User: A phenylalanine on a helix of my target, a MarR family transcriptional regulator from Xanthomonadales, offers its ring to a 78-residue minibinder. How do the two proteins fit together?

Target: MNVSMEAPRTPQHDLVAMTAALRGALMQRVEQGIQSSGLESYYLYLVAKRLTFAGPQTAVVLSEQLRQNPLVIEDNLHRMLVKGMVTLEGDTWSITDTGRNALTAANDSGTEVLNDIRETIGAEACDQLVAGMRNALAALRRVA

Starting binder: SKTYMELYKDLERVRSKDEFYDFLKELAKQVSENSRIFYEEFKSKSEEVLKAPFSEEVHKKLKELFLDFLDPILFVKI

In silico complex, binder last:
Amino acid sequence: MNVSMEAPRTPQHDLVAMTAALRGALMQRVEQGIQSSGLESYYLYLVAKRLTFAGPQTAVVLSEQLRQNPLVIEDNLHRMLVKGMVTLEGDTWSITDTGRNALTAANDSGTEVLNDIRETIGAEACDQLVAGMRNALAALRRVA
Amino acid sequence: SKTYMELYKDLERVRSKDEFYDFLKELAKQVSENSRIFYEEFKSKSEEVLKAPFSEEVHKKLKELFLDFLDPILFVKI
Repeated sequence: MNVSMEAPRTPQHDLVAMTAALRGALMQRVEQGIQSSGLESYYLYLVAKRLTFAGPQTAVVLSEQLRQNPLVIEDNLHRMLVKGMVTLEGDTWSITDTGRNALTAANDSGTEVLNDIRETIGAEACDQLVAGMRNALAALRRVA
Repeated sequence: SKTYMELYKDLERVRSKDEFYDFLKELAKQVSENSRIFYEEFKSKSEEVLKAPFSEEVHKKLKELFLDFLDPILFVKI
């Protein structure tokens, strides 16, 4: 198929592809920014946050809330268990002090990574991008 | 201003539609212009849930919606 190699490069032609690529790049930086906490992936971070706010949960409930494959959630919970960040009683997972401390550390270091992302892109360019994305989201949600 | 954990604890104490709207007022003061779209989605979904009489089930759904609102807000202080 030759069409994609020869297709015109207009902003709307690239919108979906560039958005997906940018999301991937940003999430890689976010995960790098929280690695020292022991919460090495986005989903480990979200699991820790949910258990901290909502208290003990089953893996089934967590998978439904985070809209993630239950097997991925279960794998993440067992990785946290090995690190002492959670405990399991029956089918119910609970966060430990170690897990809450990891979440606090991730929030601290992650905030600095977000600031560094903004400075890497350029503060004005980043703010303009966010404003544009906010406006686009608002427009798309109005038709729903 | 309150942390999001403090706001979640306030939401746990809500016992009526009127108290929930007071909670929404407090939350709205904290939400940045760039996060307003997430707040409006949370408010809209909560209003659908509140078409039913306030109950333990409604309260549970409102708390779950608040956590859904927090998911895209990364690195929230505890």

Advisor: That is the target's Phe53, surrounded by the binder's first and fourth helices and C-terminal tail. The binder's third helix lies along a separate stretch, from target Arg134 to Arg141. All structures and binding changes here are computed, not measured. Each round mutates the binder's parent sequence, the best design so far, and is compared with it.

User: Do Ile37Phe, Asp68Pro and Ile78Ala improve affinity?

Advisor: No, predicted affinity drops sharply, and no reliable complex emerges. In the parent sequence, Ile37 rests on target Leu137, Ala138 and Arg141, Asp68 pairs with target Arg50 and Arg67, and Ile78 covers target Thr52, Phe53 and Leu103. Added bulk, a helix-straining proline or a shortened side chain could each be responsible.

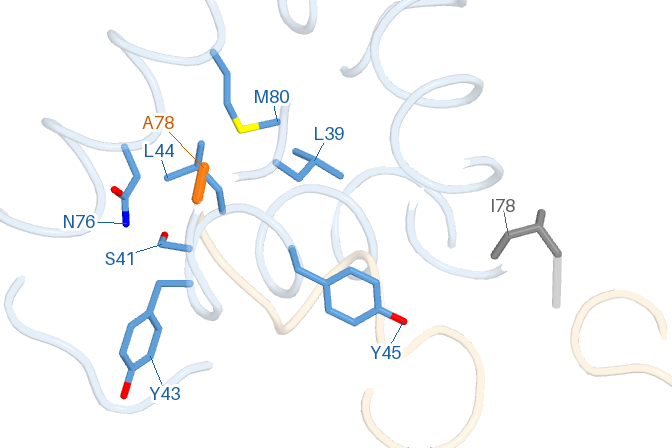
Ile78Ala overlaid on the earlier pose near target Leu39, Tyr43 and Tyr45, with the old side chain gray, the new orange and target residues blue. These views use one predicted model apiece and draw its polar contacts as dashes; the discussion ignores those that don't recur across predictions.

User: What is the net effect of Ile37Gln with Lys77Leu?

Advisor: A large predicted loss, with the binder's placement uncertain. Glutamine brings a polar amide to Ile37's largely nonpolar seat, and leucine cannot make Lys77's salt bridge to target Asp108. Either may matter.

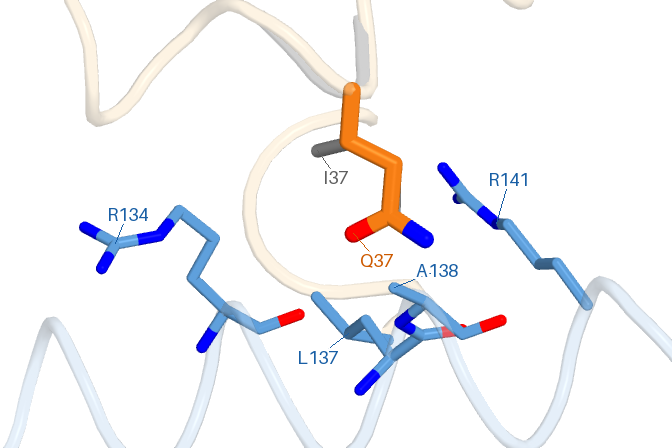
Ile37Gln overlaid on the earlier pose, beside target Arg134, Leu137, Ala138 and Arg141.

User: Assume Pro72Asn and Leu74Pro are introduced. Does binding drop?

Advisor: No, it's predicted to rise, and both enter the parent sequence. Position 72 makes no lasting contact either way. Leu74 leans on target Val30 and Tyr42, whereas proline only grazes Tyr42, Tyr45 and Lys49. Meanwhile, binder Phe75 gains target Tyr42. Moving the proline may shape the tail more favorably, though the contacts alone don't explain the gain.

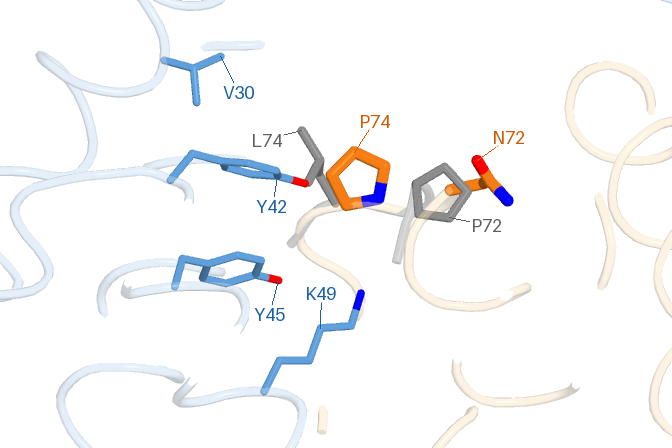
Leu74Pro and Pro72Asn, with target Val30, Tyr42, Tyr45 and Lys49.

User: Is affinity better with Tyr8Thr, Glu33Ile, Ile37Thr and Phe75Ile?

Advisor: No, modelled affinity falls steeply. Phe75 fills a pocket lined by target Val30, Ile34, Tyr45, Asn107, Gly110 and Leu114; isoleucine keeps only the Asn107–Leu114 side. Thr8 and Thr37 merely brush target surfaces their predecessors cover. A backbone hydrogen bond from Ile33 to target Arg134 apparently cannot offset the lost packing.

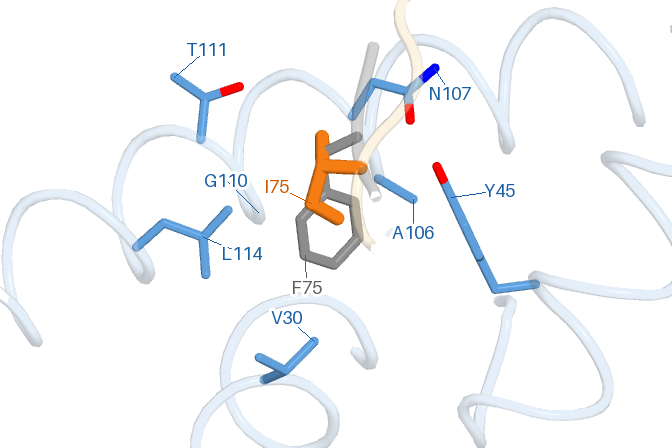
Phe75Ile among target Val30, Tyr45, Asn107 and Leu114.

User: What do Phe38Tyr, Leu70Met and Phe75Leu do to binding overall?

Advisor: They bring a large predicted loss and no trustworthy pose. Phe38 hardly reaches the target, but Leu70 sits against target Phe53, where methionine would be more flexible. Leucine at 75 stays hydrophobic, yet may be too small to replace the ring.

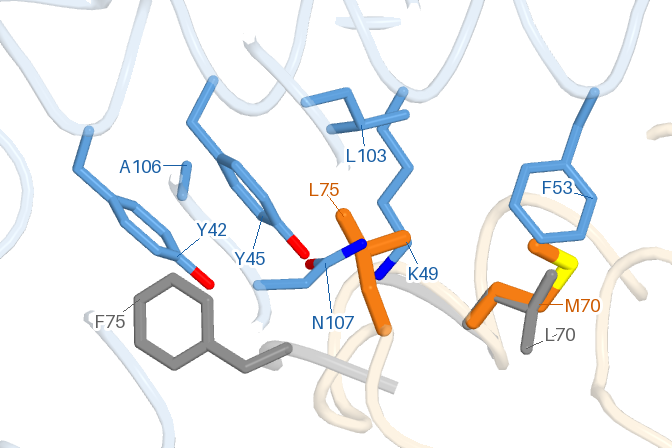
Phe75Leu and Leu70Met overlaid on the earlier pose, near target Tyr45, Lys49 and Phe53.

User: Suppose we make Glu64Leu and Phe75Arg. Does binding weaken?

Advisor: Yes, it's predicted to drop greatly, leaving no dependable complex. Binder Glu64 only skims target Gln65, so the likelier cause is putting arginine's charge into Phe75's mostly nonpolar pocket.

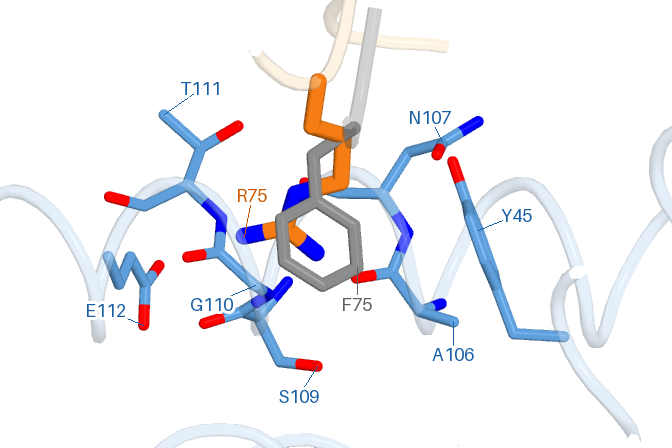
Phe75Arg overlaid on the earlier pose, near target Tyr45, Asn107 and Gly110.

User: Do Ser35Asp, Glu64Thr and Leu67Trp raise affinity?

Advisor: Yes, predicted affinity improves, and all three are kept. On the fourth helix, Leu67 touches target Arg50 and Phe53; tryptophan also reaches Lys49 and Gln65. Its broad ring suits both an aromatic neighbor and the long carbon stems of basic residues. Thr64 settles against target Gln65, while position 35 stays out of contact. Binder Asp68 trades target Arg50 for Arg67. The wider packing plausibly helps, but no mutation is isolated.

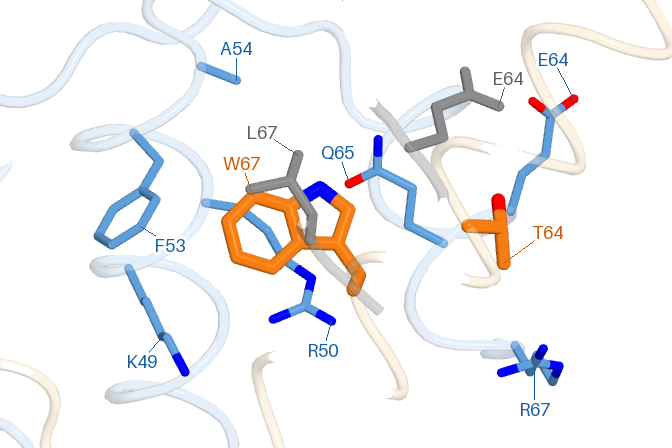
Leu67Trp and Glu64Thr, with target Lys49, Arg50, Phe53 and Gln65.

User: What is the net effect of Arg13Lys, Gln30Asn and Ser46Gly?

Advisor: Essentially none is predicted, so the parent sequence stands. None of these helical positions holds a contact with the target, before or after. Binder Lys9 loses a hydrogen bond to the backbone of target Phe53, at no evident cost.

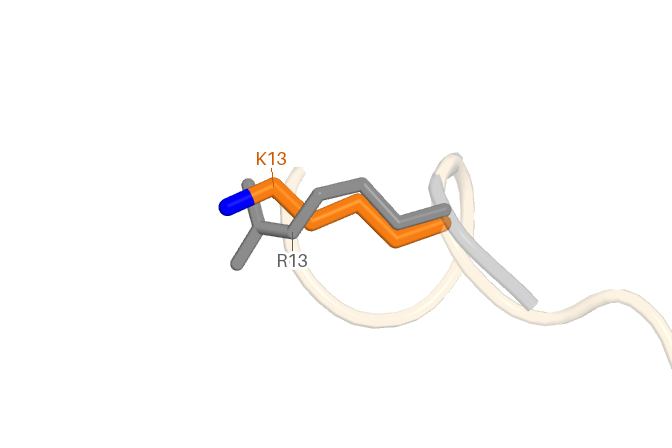
Arg13Lys, with no target residue close enough to draw.

User: Assume Lys9Ala, Glu40Phe, Phe75Leu and Lys77Met. Is binding expected to fall?

Advisor: Yes, it's predicted to fall a long way. Leu75 lies outside the pocket, against target Lys49 and Phe53. Met77 gives up the salt bridge to target Asp108, Ala9 loses the bond to target Phe53, and position 40 stays clear of the interface. Binder Val76 also releases target Asn107, suggesting the whole tail is displaced.

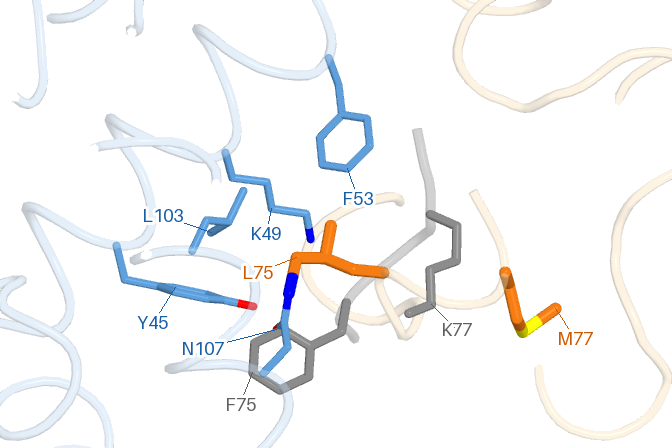
Phe75Leu and Lys77Met near target Lys49, Phe53 and Asn107, with the old binder overlaid on the new pose.

User: Does affinity improve with Tyr8Val, Phe38Ala, Glu41Gln and Phe75Glu?

Advisor: No, computed affinity drops heavily, and the pose is unresolved. Valine lacks the ring that Tyr8 lays on target Phe53 and Ala54. Positions 38 and 41 lose bulk and charge, respectively, beside target Arg141. Burying glutamate in Phe75's pocket would probably be costly too.

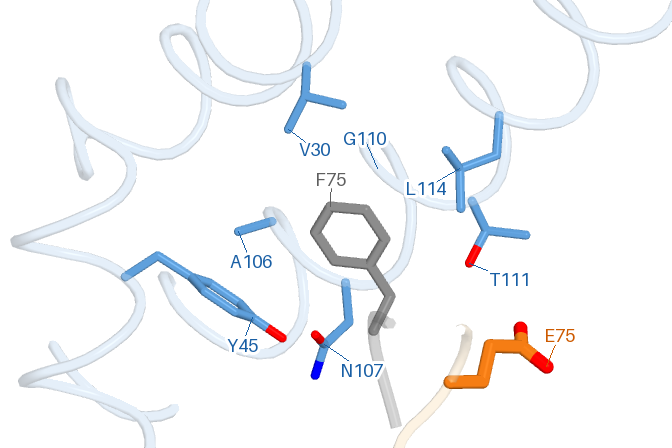
Phe75Glu overlaid on the earlier pose, among target Val30, Tyr45 and Leu114.

User: What is the net result of Lys9Gln, Gln30Asn, Ser46Gly and Val76Ile?

Advisor: A predicted gain, making this the parent sequence. Ile76 keeps valine's backbone hydrogen bond to target Asn107, and its longer side chain now reaches target Phe53. Gln9 bonds to that residue's backbone, as lysine does. Asn30 and Gly46 make no contacts and already appear in a neutral variant, so positions 76 and 9 are the likelier contributors.

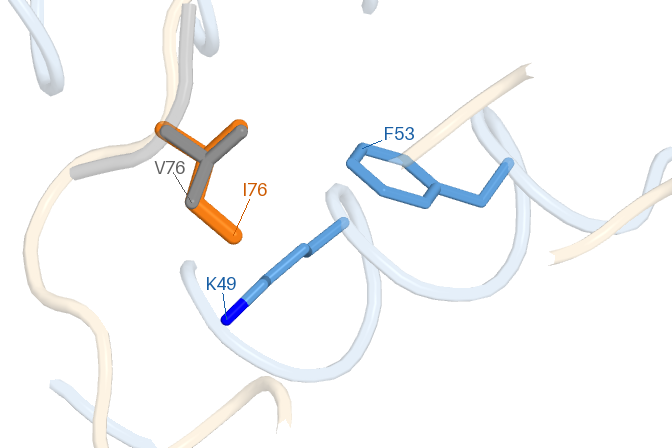
Val76Ile beside target Lys49 and Phe53.

User: If Phe38Gln, Glu41Tyr and Phe75Ala go in, does binding drop?

Advisor: Yes, a steep drop is predicted, without a credible pose. Alanine would leave Phe75's pocket nearly empty, and tyrosine cannot replace Glu41's salt bridge to target Arg141. Phe38 has little target contact, though it may support the binder's own fold.

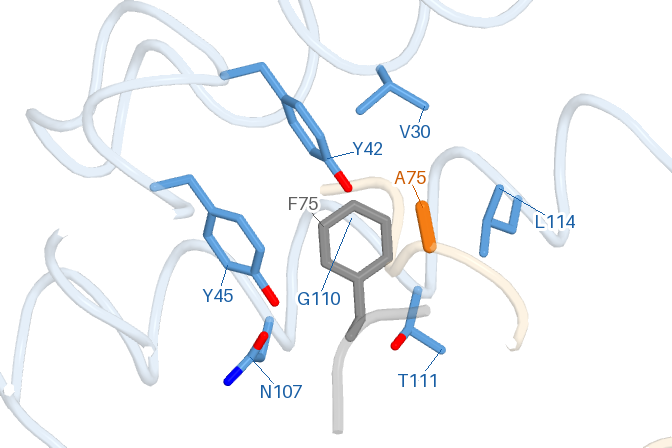
Phe75Ala overlaid on the earlier pose, among target Val30, Tyr45 and Leu114.

User: Do Phe38Gln, Ile73Lys and Pro74Met improve affinity?

Advisor: No, predicted affinity is far lower, and the binding arrangement is unclear. Ile73 lies just within reach of target Lys49, which could repel another lysine. Pro74 by now rests on target Leu114, and methionine may loosen the tail. Making the peripheral Phe38 polar could also contribute.

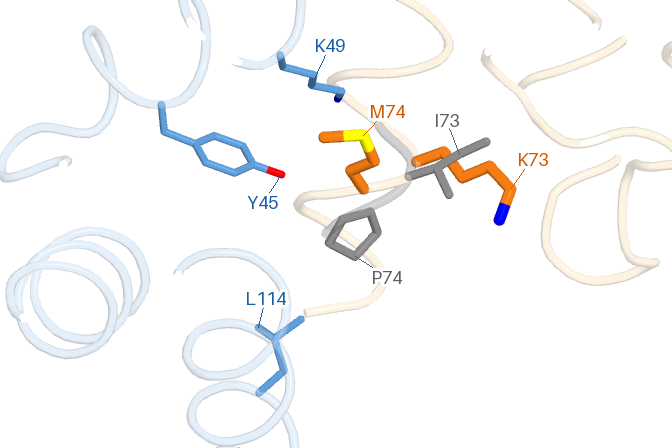
Pro74Met and Ile73Lys overlaid on the earlier pose, near target Tyr45, Lys49 and Leu114.

User: What is the net effect of Tyr8Asn, Leu70Ile and Phe75Leu?

Advisor: A large loss in modelled binding. Ile70 preserves leucine's contacts with target Lys49 and Phe53, but Asn8 loses Phe53 and keeps only Ala54. Leu75 again sits outside the pocket, while binder Pro74 and Lys77 lose target Leu114 and Asp108. This suggests the ring at 75 anchors its neighbors too.

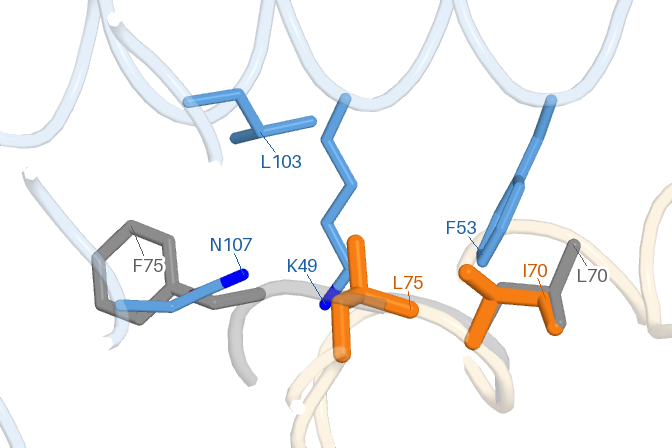
Phe75Leu and Leu70Ile near target Lys49, Phe53 and Asn107, with the old binder overlaid on the new pose.

User: Assume Trp67Leu and Ile76Val are introduced. Does binding decline?

Advisor: Yes, it's predicted to drop. Both mutations restore starting residues: Leu67 no longer reaches target Lys49 or Gln65, and Val76 falls short of target Phe53. Binder Asp68 regains its salt bridge to target Arg50, apparently without compensating. This supports the larger side chains as a pair, without dividing the credit.

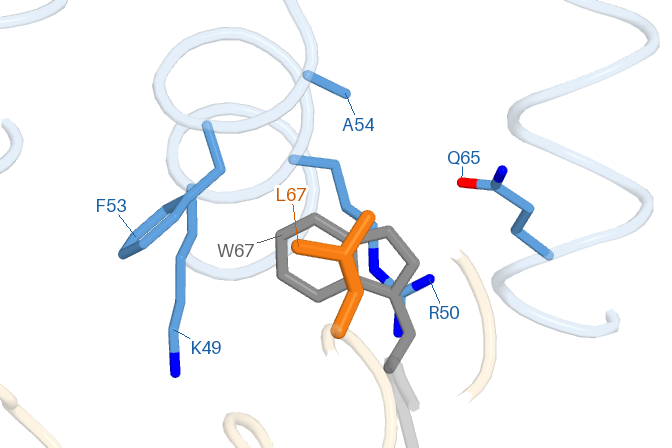
Trp67Leu beside target Lys49, Arg50, Phe53 and Gln65.

User: Is affinity higher with Thr64Arg, Trp67Arg and Phe75Leu?

Advisor: No, predicted affinity falls sharply, with no convincing complex. Thr64 lightly touches target Arg67, and Trp67 covers target Lys49 and Arg50, so both arginines would face like charges. The pocket also loses its phenylalanine.

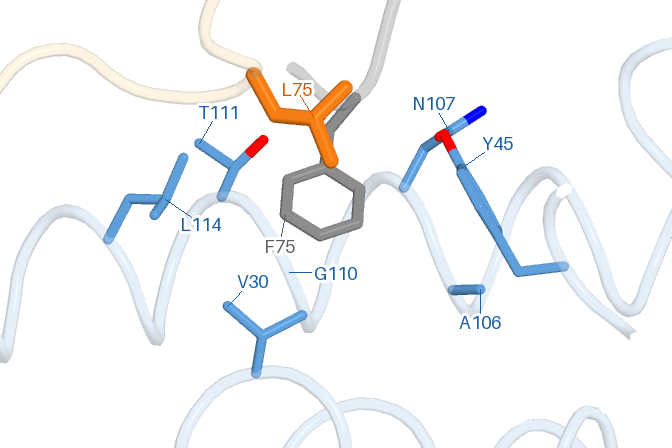
Phe75Leu overlaid on the earlier pose, among target Val30, Tyr45 and Leu114.

User: Which design comes out best, and what does this target want?

Advisor: The parent sequence formed by adding Lys9Gln, Gln30Asn, Ser46Gly and Val76Ile, which also carries Ser35Asp, Glu64Thr, Leu67Trp, Pro72Asn and Leu74Pro. It is predicted to bind far better than the start, with a confidently modelled interface.

Final binder: SKTYMELYQDLERVRSKDEFYDFLKELAKNVSENDRIFYEEFKSKGEEVLKAPFSEEVHKKLKTLFWDFLDNIPFIKI

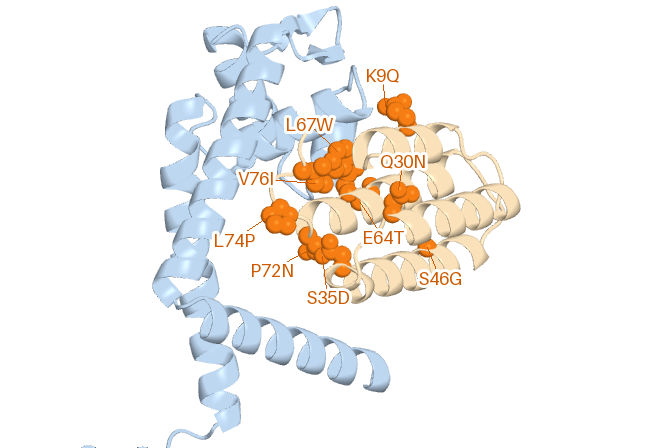
The whole final complex, with the target pale blue, the binder pale orange and side chains that differ from the start as orange spheres.

The predictions favor an aromatic ring at binder position 75, filling the pocket between target Val30, Tyr45 and Leu114, with proline just before it. They favor generous hydrophobic cover around target Phe53, from binder Tyr8, Trp67, Leu70, Ile76 and Ile78. On the third helix, they favor keeping Ile37 against target Leu137 and Ala138.

The favored design also matches charges: binder Glu41 meets target Arg141, Asp68 meets target Arg67, Asp71 meets target Lys49 and Arg50, and Lys77 meets target Asp108.

Because mutations always come in groups, individual preferences remain inferences. Still, the predictions argue against smaller or charged residues at 75, aromatic or polar replacements at 37, losing the ring at 8, and positive charges facing the target's basic patch around Lys49 and Arg50.